The target was a 4Fe-4S ferredoxin from the TACK group.

Target sequence: MIASGKALLTQRIKVSRGEIHIIDERCKQCRLCIELCPKEVLQESEKVNEKGYHLPEVIEKPEEGKICVACGICEIACPEYAIWVKEKKKNHQNGEINGKSSSNR

Starting minibinder sequence: GSLMARVERMSPAEAFRAIAEFIARRAEREEDPETRRNMRIRAKKFMAGHFIESGRPDVARRRYRRALRAMRRMPPPGRLGRAKRRMHRYLARQ

Modelled complex:
């Protein structure tokens, strides 16, 4: 009998921001992550991997509420495990995330 | 999408089933056999969530145990931390 969205808001749920990471060489362009993202922050890009598959890209539009909230649906749905989501850490310095794993040099 | 717009008005149990059915239908049109098989596994993971949210974790354990275990064998570098583990643990605990 609980209205899920309403109950979440009234329970002072924590709102997380998510950082989406894509492992280019695994992607086979199935588009599930794009179609299932509840915040609509993913779209097909012109970037292709070595096998010619178009990769998804992240386009956030905060003014329209289109921001990643780290729900993880894209990660669970991806048949190739080519996309995963890191919950943004809240540290005191508020600096950039100290990790090369996301962008990978 | 129109699926995710409808999902917002669903109960959690209904949402899991709707997502599972969407993935299963897409798998039928997937030409790559390996990707098609993996999509079917993903649909079963969401179907397990449906039964758990419906108060039937016994069904999820009996019928979808293999799909739930497959989540533990996912080997991506830089794995997602708390959010993914939380859902995986929730589903596996039921």
């Amino acid at each position: 009998m609980i209205a899920s969205g309403k109950a979440l808001l009234t329970q002072r749920i924590k709102v997380s921001r998510g950082e989406i990471h894509i492992i280019d060489e695994r992607c086979k362009q199935c588009r599930l992550c794009i179609e299932l993202c509840p915040k609509e922050v993913l779209q097909e890009s012109e970037k292709v991997n070595e096998k010619g598959y178009h990769l998804p890209e992240v386009i956030e539009k905060p003014e329209e509420g289109k921001i990643c909230v780290a729900c993880g649906i894209c990660e669970i749905a991806c048949p190739e495990y080519a996309i995963w989501v890191k919950e943004k850490k809240k540290n005191h310095q508020n600096g950039e995330i100290n990790g090369k794993s996301s962008s990978n040099r | 999408g129109s699926l995710m717009a409808r999902v917002e008005r669903m109960s959690p149990a209904e949402a899991f089933r709707a997502i599972a059915e969407f993935i299963a239908r897409r798998a039928e049109r997937e030409e790559d056999p390996e990707t098609r098989r993996n999509m079917r596994i993903r649909a079963k993971k969401f179907m397990a969530g449906h039964f758990i949210e419906s108060g039937r974790p016994d069904v999820a354990r009996r019928r979808y145990r293999r799909a739930l275990r497959a989540m533990r064998r996912m080997p991506p570098p830089g794995r997602l931390g708390r959010a993914k583990r939380r859902m995986h643990r929730y589903l596996a605990r039921q």

Every structure and binding outcome described here was predicted by computation, and none was measured.

## Mutant 1: F22L

In the binder's second helix, F22 lay against L32, E35 and L36 of a target helix. With leucine in its place, predicted binding was essentially unchanged, and the starting design remained the parent.

L22 reached only L36, but the binder shifted and its P12, F16 and I19 picked up contacts with target K6, G5 and I73, respectively. These may have offset the loss of the ring.

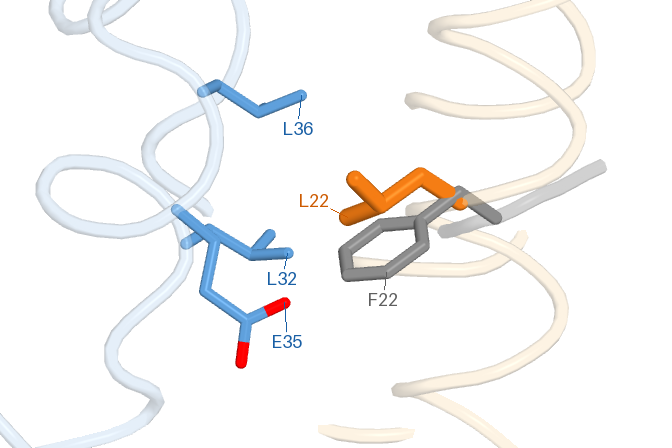
F22L beside L32, E35 and L36, with the old side chain in gray, the new one in orange and target residues in blue. Throughout, dashed lines are the polar contacts of just the one model drawn; the discussion ignores those that don't recur across predictions.

## Mutant 2: P75I

P75, in a binder loop, only grazed the target's R26. The isoleucine mutant was expected to be a much weaker binder.

It could not be placed on the target with confidence, so its contacts offered no explanation. Proline restricts the backbone, and it may have held this loop in a useful shape.

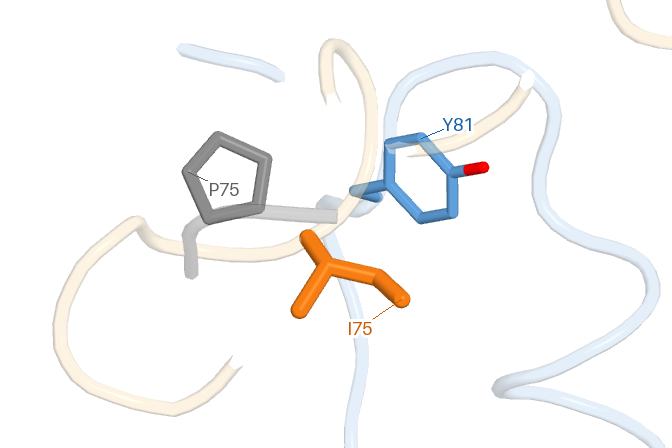
P75I near target Y81, with the mutant laid onto the parent's pose.

## Mutant 3: R26V

The binder's own R26, in helix 2, formed a salt bridge with target E35, hydrogen-bonded to the backbone of C30 and rested on L32. Valine left predicted binding about the same, and the parent was kept.

V26 retained only the nonpolar contact with L32. The arginine's polar interactions apparently added little, as can happen when water competes for the same groups.

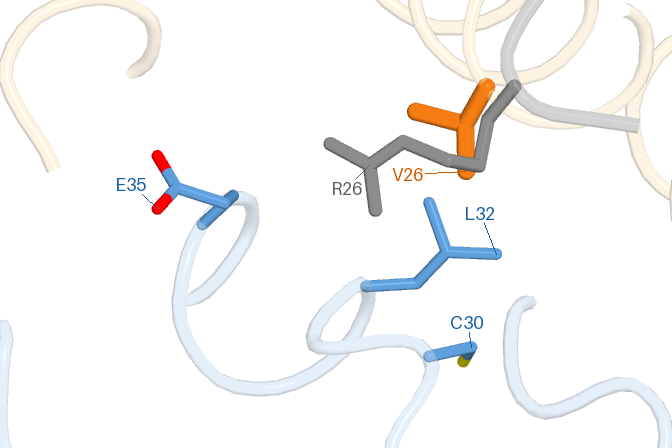
R26V with target C30, L32 and E35.

## Mutant 4: R26F

The same arginine, with its links to target C30, L32 and E35, was replaced by phenylalanine. This mutation was predicted to improve binding, and the mutant became the parent.

F26 spread across C30, R31, L32 and E35. The binder also repositioned, bringing its P77 onto target W84, its A83 onto E75 and its R42 into a hydrogen bond with the P79 backbone. Since valine had merely matched arginine, being nonpolar was probably not enough; the ring's broad surface and the adjusted pose were likelier sources of the gain.

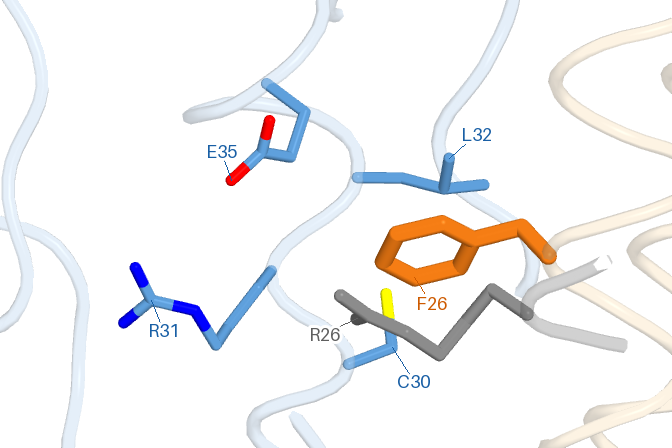
R26F with target C30, R31, L32 and E35.

## Mutant 5: E8L

E8, in the binder's first helix, had no consistent contact with the target. Its replacement by leucine was computed to be favorable, making R26F+E8L the parent.

L8 only brushed target P38, which hardly explained the result. Elsewhere, binder K45 settled against target I76, and the backbone of binder M71 gained a hydrogen bond to Y81. The benefit may have been indirect, perhaps through a steadier or better seated helix.

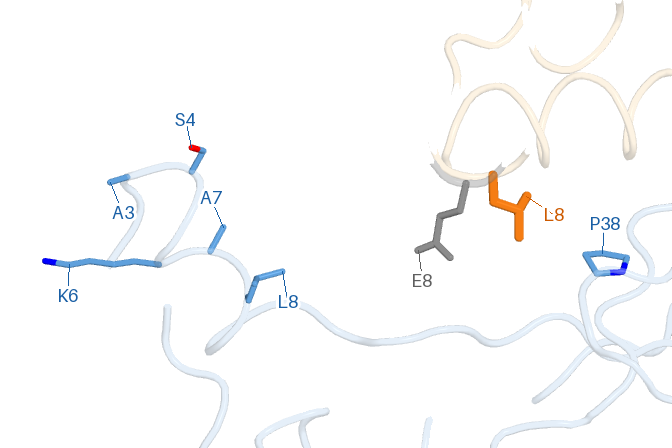
E8L with the target's A3, S4, K6, A7, L8 and P38.

## Mutant 6: A83K

The small A83 in binder helix 5 sat against target E75 and I76. Lysine here was predicted to impair binding.

K83 formed a salt bridge with E75 but gave up I76. Meanwhile, binder R86 lost its own bridge to E75 and its hydrogen bond to the V85 backbone, and the bond from binder M71 to Y81 disappeared. The lysine seemed to compete with R86 for the same acid, so the new charge pair came at the expense of an existing one.

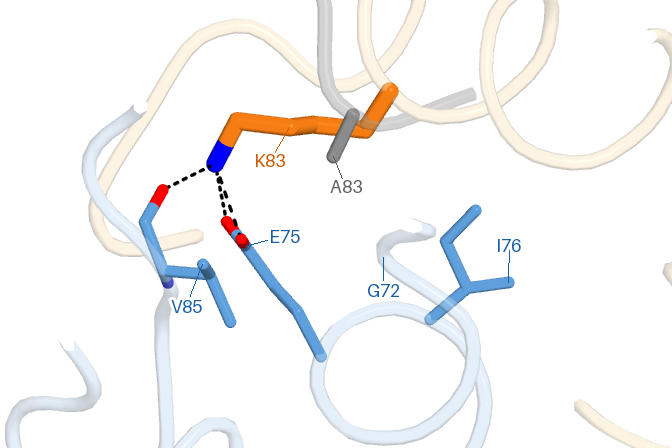
A83K with target G72, E75, I76 and V85.

## Mutant 7: M74W

From a binder loop, M74 touched target E80 and Y81. With tryptophan there, the design was expected to be a weaker binder.

W74 reached the target's I23, R26, Y81 and W84, and some new contacts appeared elsewhere. However, binder M71 and P75 lost their backbone hydrogen bonds to target Y81 and R26, and binder P76 came away from Y81. The bulky ring probably gained its surface by disturbing the fit of the surrounding loop.

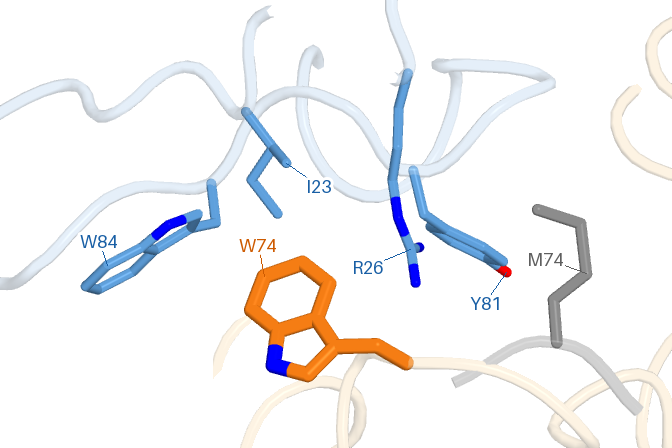
M74W with target I23, R26, Y81 and W84, the parent laid onto the new pose.

## Mutant 8: M87Q

M87 in binder helix 5 nestled against target I73 and I76, while its backbone hydrogen-bonded to that of C71. Predicted binding was sharply reduced by glutamine.

Q87 kept only I76. The pose changed, separating binder P77 from target W84 and binder R86 from A70 and E87. Glutamine is close to methionine in size, so the likely problem was polarity: isoleucine side chains offer an amide no hydrogen-bond partners.

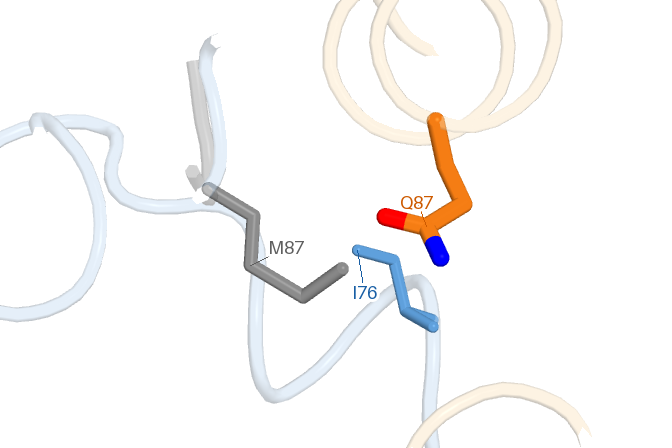
M87Q beside target I76, the parent laid onto the new pose.

## Mutant 9: Y90F

Farther along helix 5, binder Y90 covered target P38, V69, C71 and I73. Removing its hydroxyl was computed to be about neutral, and the tyrosine stayed.

F90 covered the same residues, and binder L8 moved closer to P38. The ring, rather than the hydroxyl, appeared to be what this nonpolar patch used.

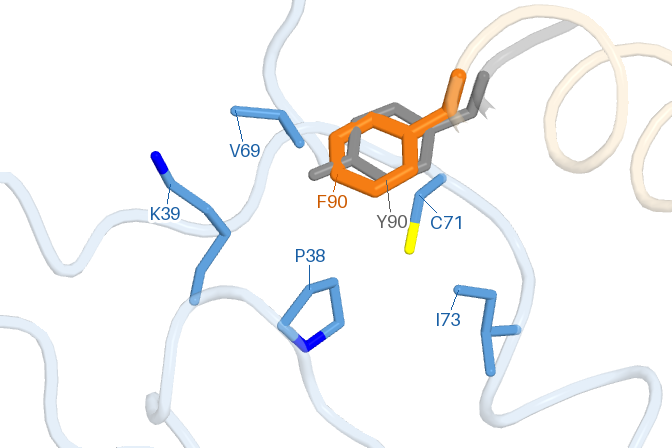
Y90F with target P38, K39, V69, C71 and I73.

## Mutant 10: K45E

K45 in binder helix 3 leaned on target I76. Reversing its charge was computed to be unfavorable.

E45 made only faint contact with I76 and Y81. Hydrogen bonds were also lost from binder R42 to the I76 backbone, from M71 to Y81 and from P75 to target R26. Lysine's long hydrocarbon stem probably suited the isoleucine better than a shorter acid did, and target acids such as E75 and E80 may have disfavored added negative charge.

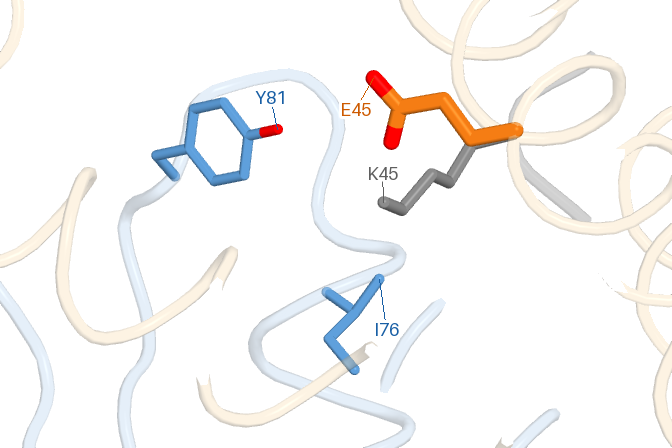
K45E with target I76 and Y81.

## Mutant 11: F46M

Next in helix 3, binder F46 rested on target I76 and A77. Methionine made no clear difference to predicted binding and was not carried forward.

M46 met both residues, suggesting that a sizeable nonpolar side chain was sufficient here, whether aromatic or not.

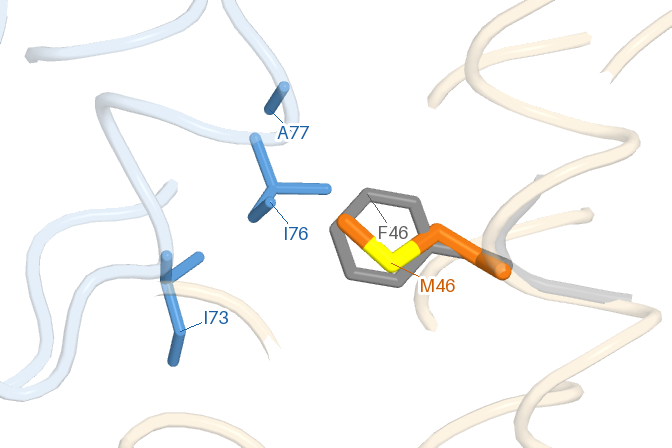
F46M with target I73, I76 and A77.

## Mutant 12: K84L

K84 in binder helix 5 had only marginal contact with target I76. Predicted binding was reduced when it became leucine.

L84 came no closer to engaging I76. Binder F26 gained contact with target C30, but M71 and P75 lost their backbone hydrogen bonds to the target, and P77 left W84. The contacts at position 84 did not explain this; the mutation may have altered how helix 5 and the preceding loop sat.

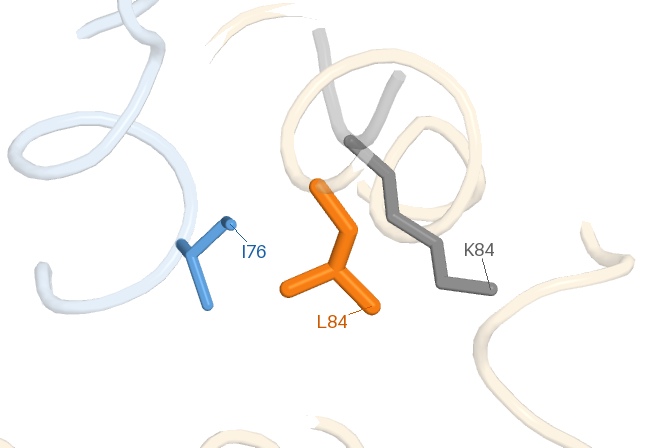
K84L near target I76, the parent laid onto the new pose.

## Mutant 13: P77D

The binder's loop residue P77 lay against the aromatic target residues Y81 and W84. Aspartate was predicted to impair binding severely.

D77 found no lasting partner, and binder P75 lost its hydrogen bond to target R26. New contacts from binder R42 to Y81 and L80 to E75 did not compensate. Proline rings fit well against aromatic faces, whereas a carboxylate prefers water, so the mutation probably cost both packing and loop rigidity.

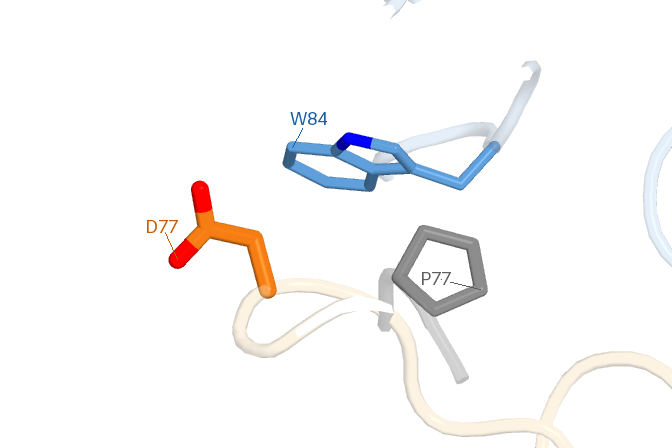
P77D near target W84, the parent laid onto the new pose.

## Mutant 14: R86F

R86 in binder helix 5 formed a salt bridge with target E75, hydrogen-bonded to the backbones of A70 and V85, and lay against A70 and E87. A far weaker binder was expected with phenylalanine in its place.

F86 turned to P38, V69 and C71, the patch that binder Y90 occupied in the parent. Some packing was gained elsewhere, but binder P75, P77 and L80 lost contacts with target R26, W84 and Y81, respectively. Unlike the arginine at binder position 26, this one apparently supplied polar interactions that a ring could not replace.

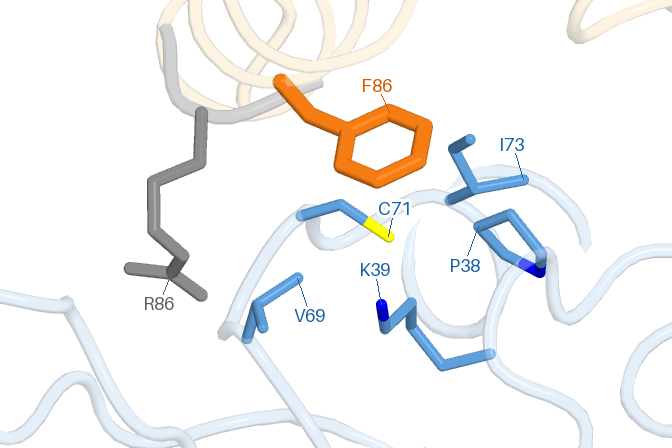
R86F with target P38, K39, V69, C71 and I73, the parent laid onto the new pose.

## Mutant 15: R86E

Glutamate was next substituted for the same arginine, the partner of target A70, E75, V85 and E87. This was computed to be strongly unfavorable.

E86 held no stable contact, and the binder shifted, losing the backbone hydrogen bonds of M71 and P75 and the contact of A83 with target I76. A carboxylate cannot donate hydrogen bonds to backbone carbonyls and was probably repelled by E75 and E87. Together, the two mutants at this position pointed to a need for a long, positive hydrogen-bond donor.

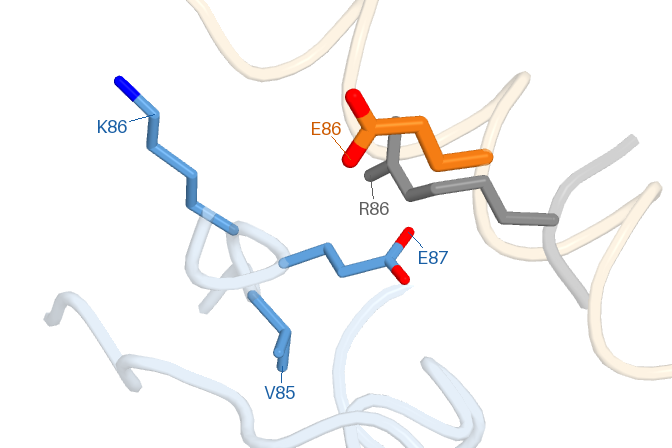
R86E with target V85, K86 and E87, the parent laid onto the new pose.

## Mutant 16: I23M

The binder's I23, in helix 2, contacted target L32 and L36. Predicted binding was much the same with methionine, so the parent was retained.

M23 kept both leucines and extended to A77, while binder F26 gained C30. The site seemed to accept either nonpolar shape without rewarding the extra reach.

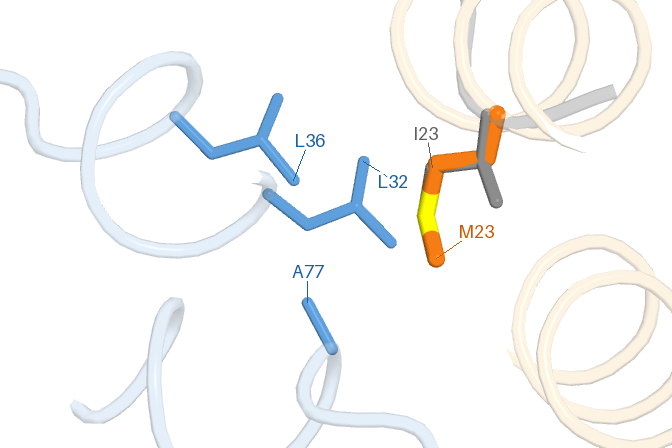
I23M with target L32, L36 and A77.

## Mutant 17: R42N

R42 in binder helix 3 hydrogen-bonded to the backbones of target I76 and C78 and stretched over A77, P79 and Y81. The asparagine mutant was expected to be a weaker binder.

N42 preserved those hydrogen bonds and added another to the A77 backbone, but no longer reached P79 or Y81. The pose shifted, adding some packing from helices 1 and 2 while binder M71, P75 and P76 lost target contacts. Arginine's length probably mattered along with its hydrogen bonding.

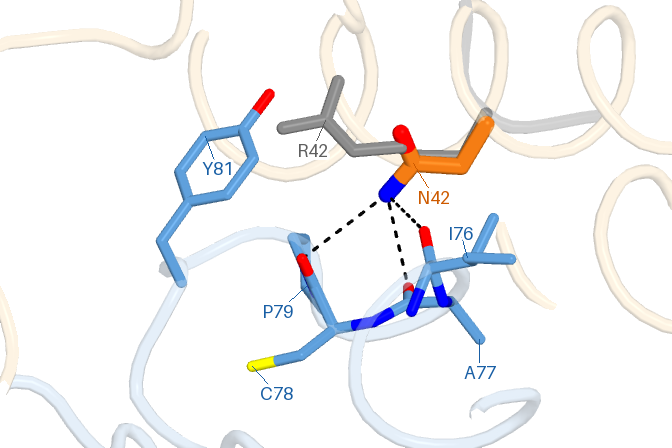
R42N with target I76, A77, C78, P79 and Y81, the parent laid onto the new pose.

## The resulting design and the target's preferences

The best design was R26F+E8L. It was expected to be a much stronger binder than the starting design, and its interface was modelled with confidence.

Final sequence: GSLMARVLRMSPAEAFRAIAEFIARFAEREEDPETRRNMRIRAKKFMAGHFIESGRPDVARRRYRRALRAMRRMPPPGRLGRAKRRMHRYLARQ

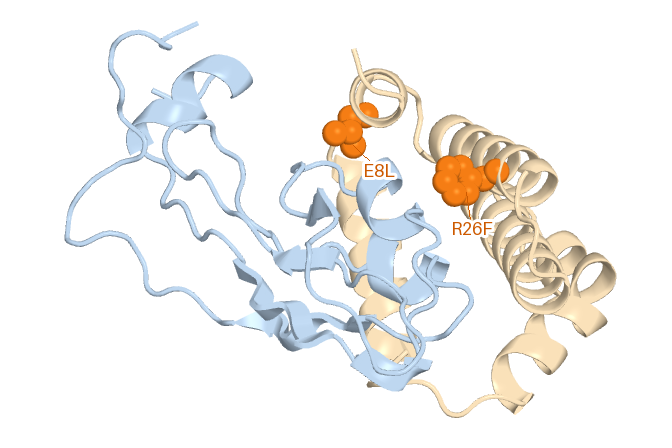
The whole final complex, with the target in pale blue, the binder in pale orange and the side chains that differ from the start as orange spheres.

The predictions favored nonpolar cover over two parts of the target. At L32, E35 and L36, binder position 26 did best with a broad aromatic ring, while position 22 accepted phenylalanine or leucine and position 23 isoleucine or methionine. Around I73 and I76, they favored methionine at binder position 87, phenylalanine or methionine at 46, and an aromatic ring at 90 that also covered P38 and V69. Leucine was preferred to glutamate at position 8, for reasons that remained uncertain.

Among charged binder residues, the predictions favored R86 for target E75 and the nearby backbone, R42 for the stretch from I76 to Y81, and K45 beside I76. They also favored keeping the binder loop that met target R26, Y81 and W84, including M74 and the prolines at 75 and 77.

The changes to avoid, according to these predictions, were acids at binder positions 45, 77 and 86, a ring at 86, a polar amide at 87, a short side chain at 42, tryptophan at 74, isoleucine at 75, leucine at 84 and a competing lysine at 83. A new salt bridge or a wider contact was not enough in itself when the neighboring interactions were lost.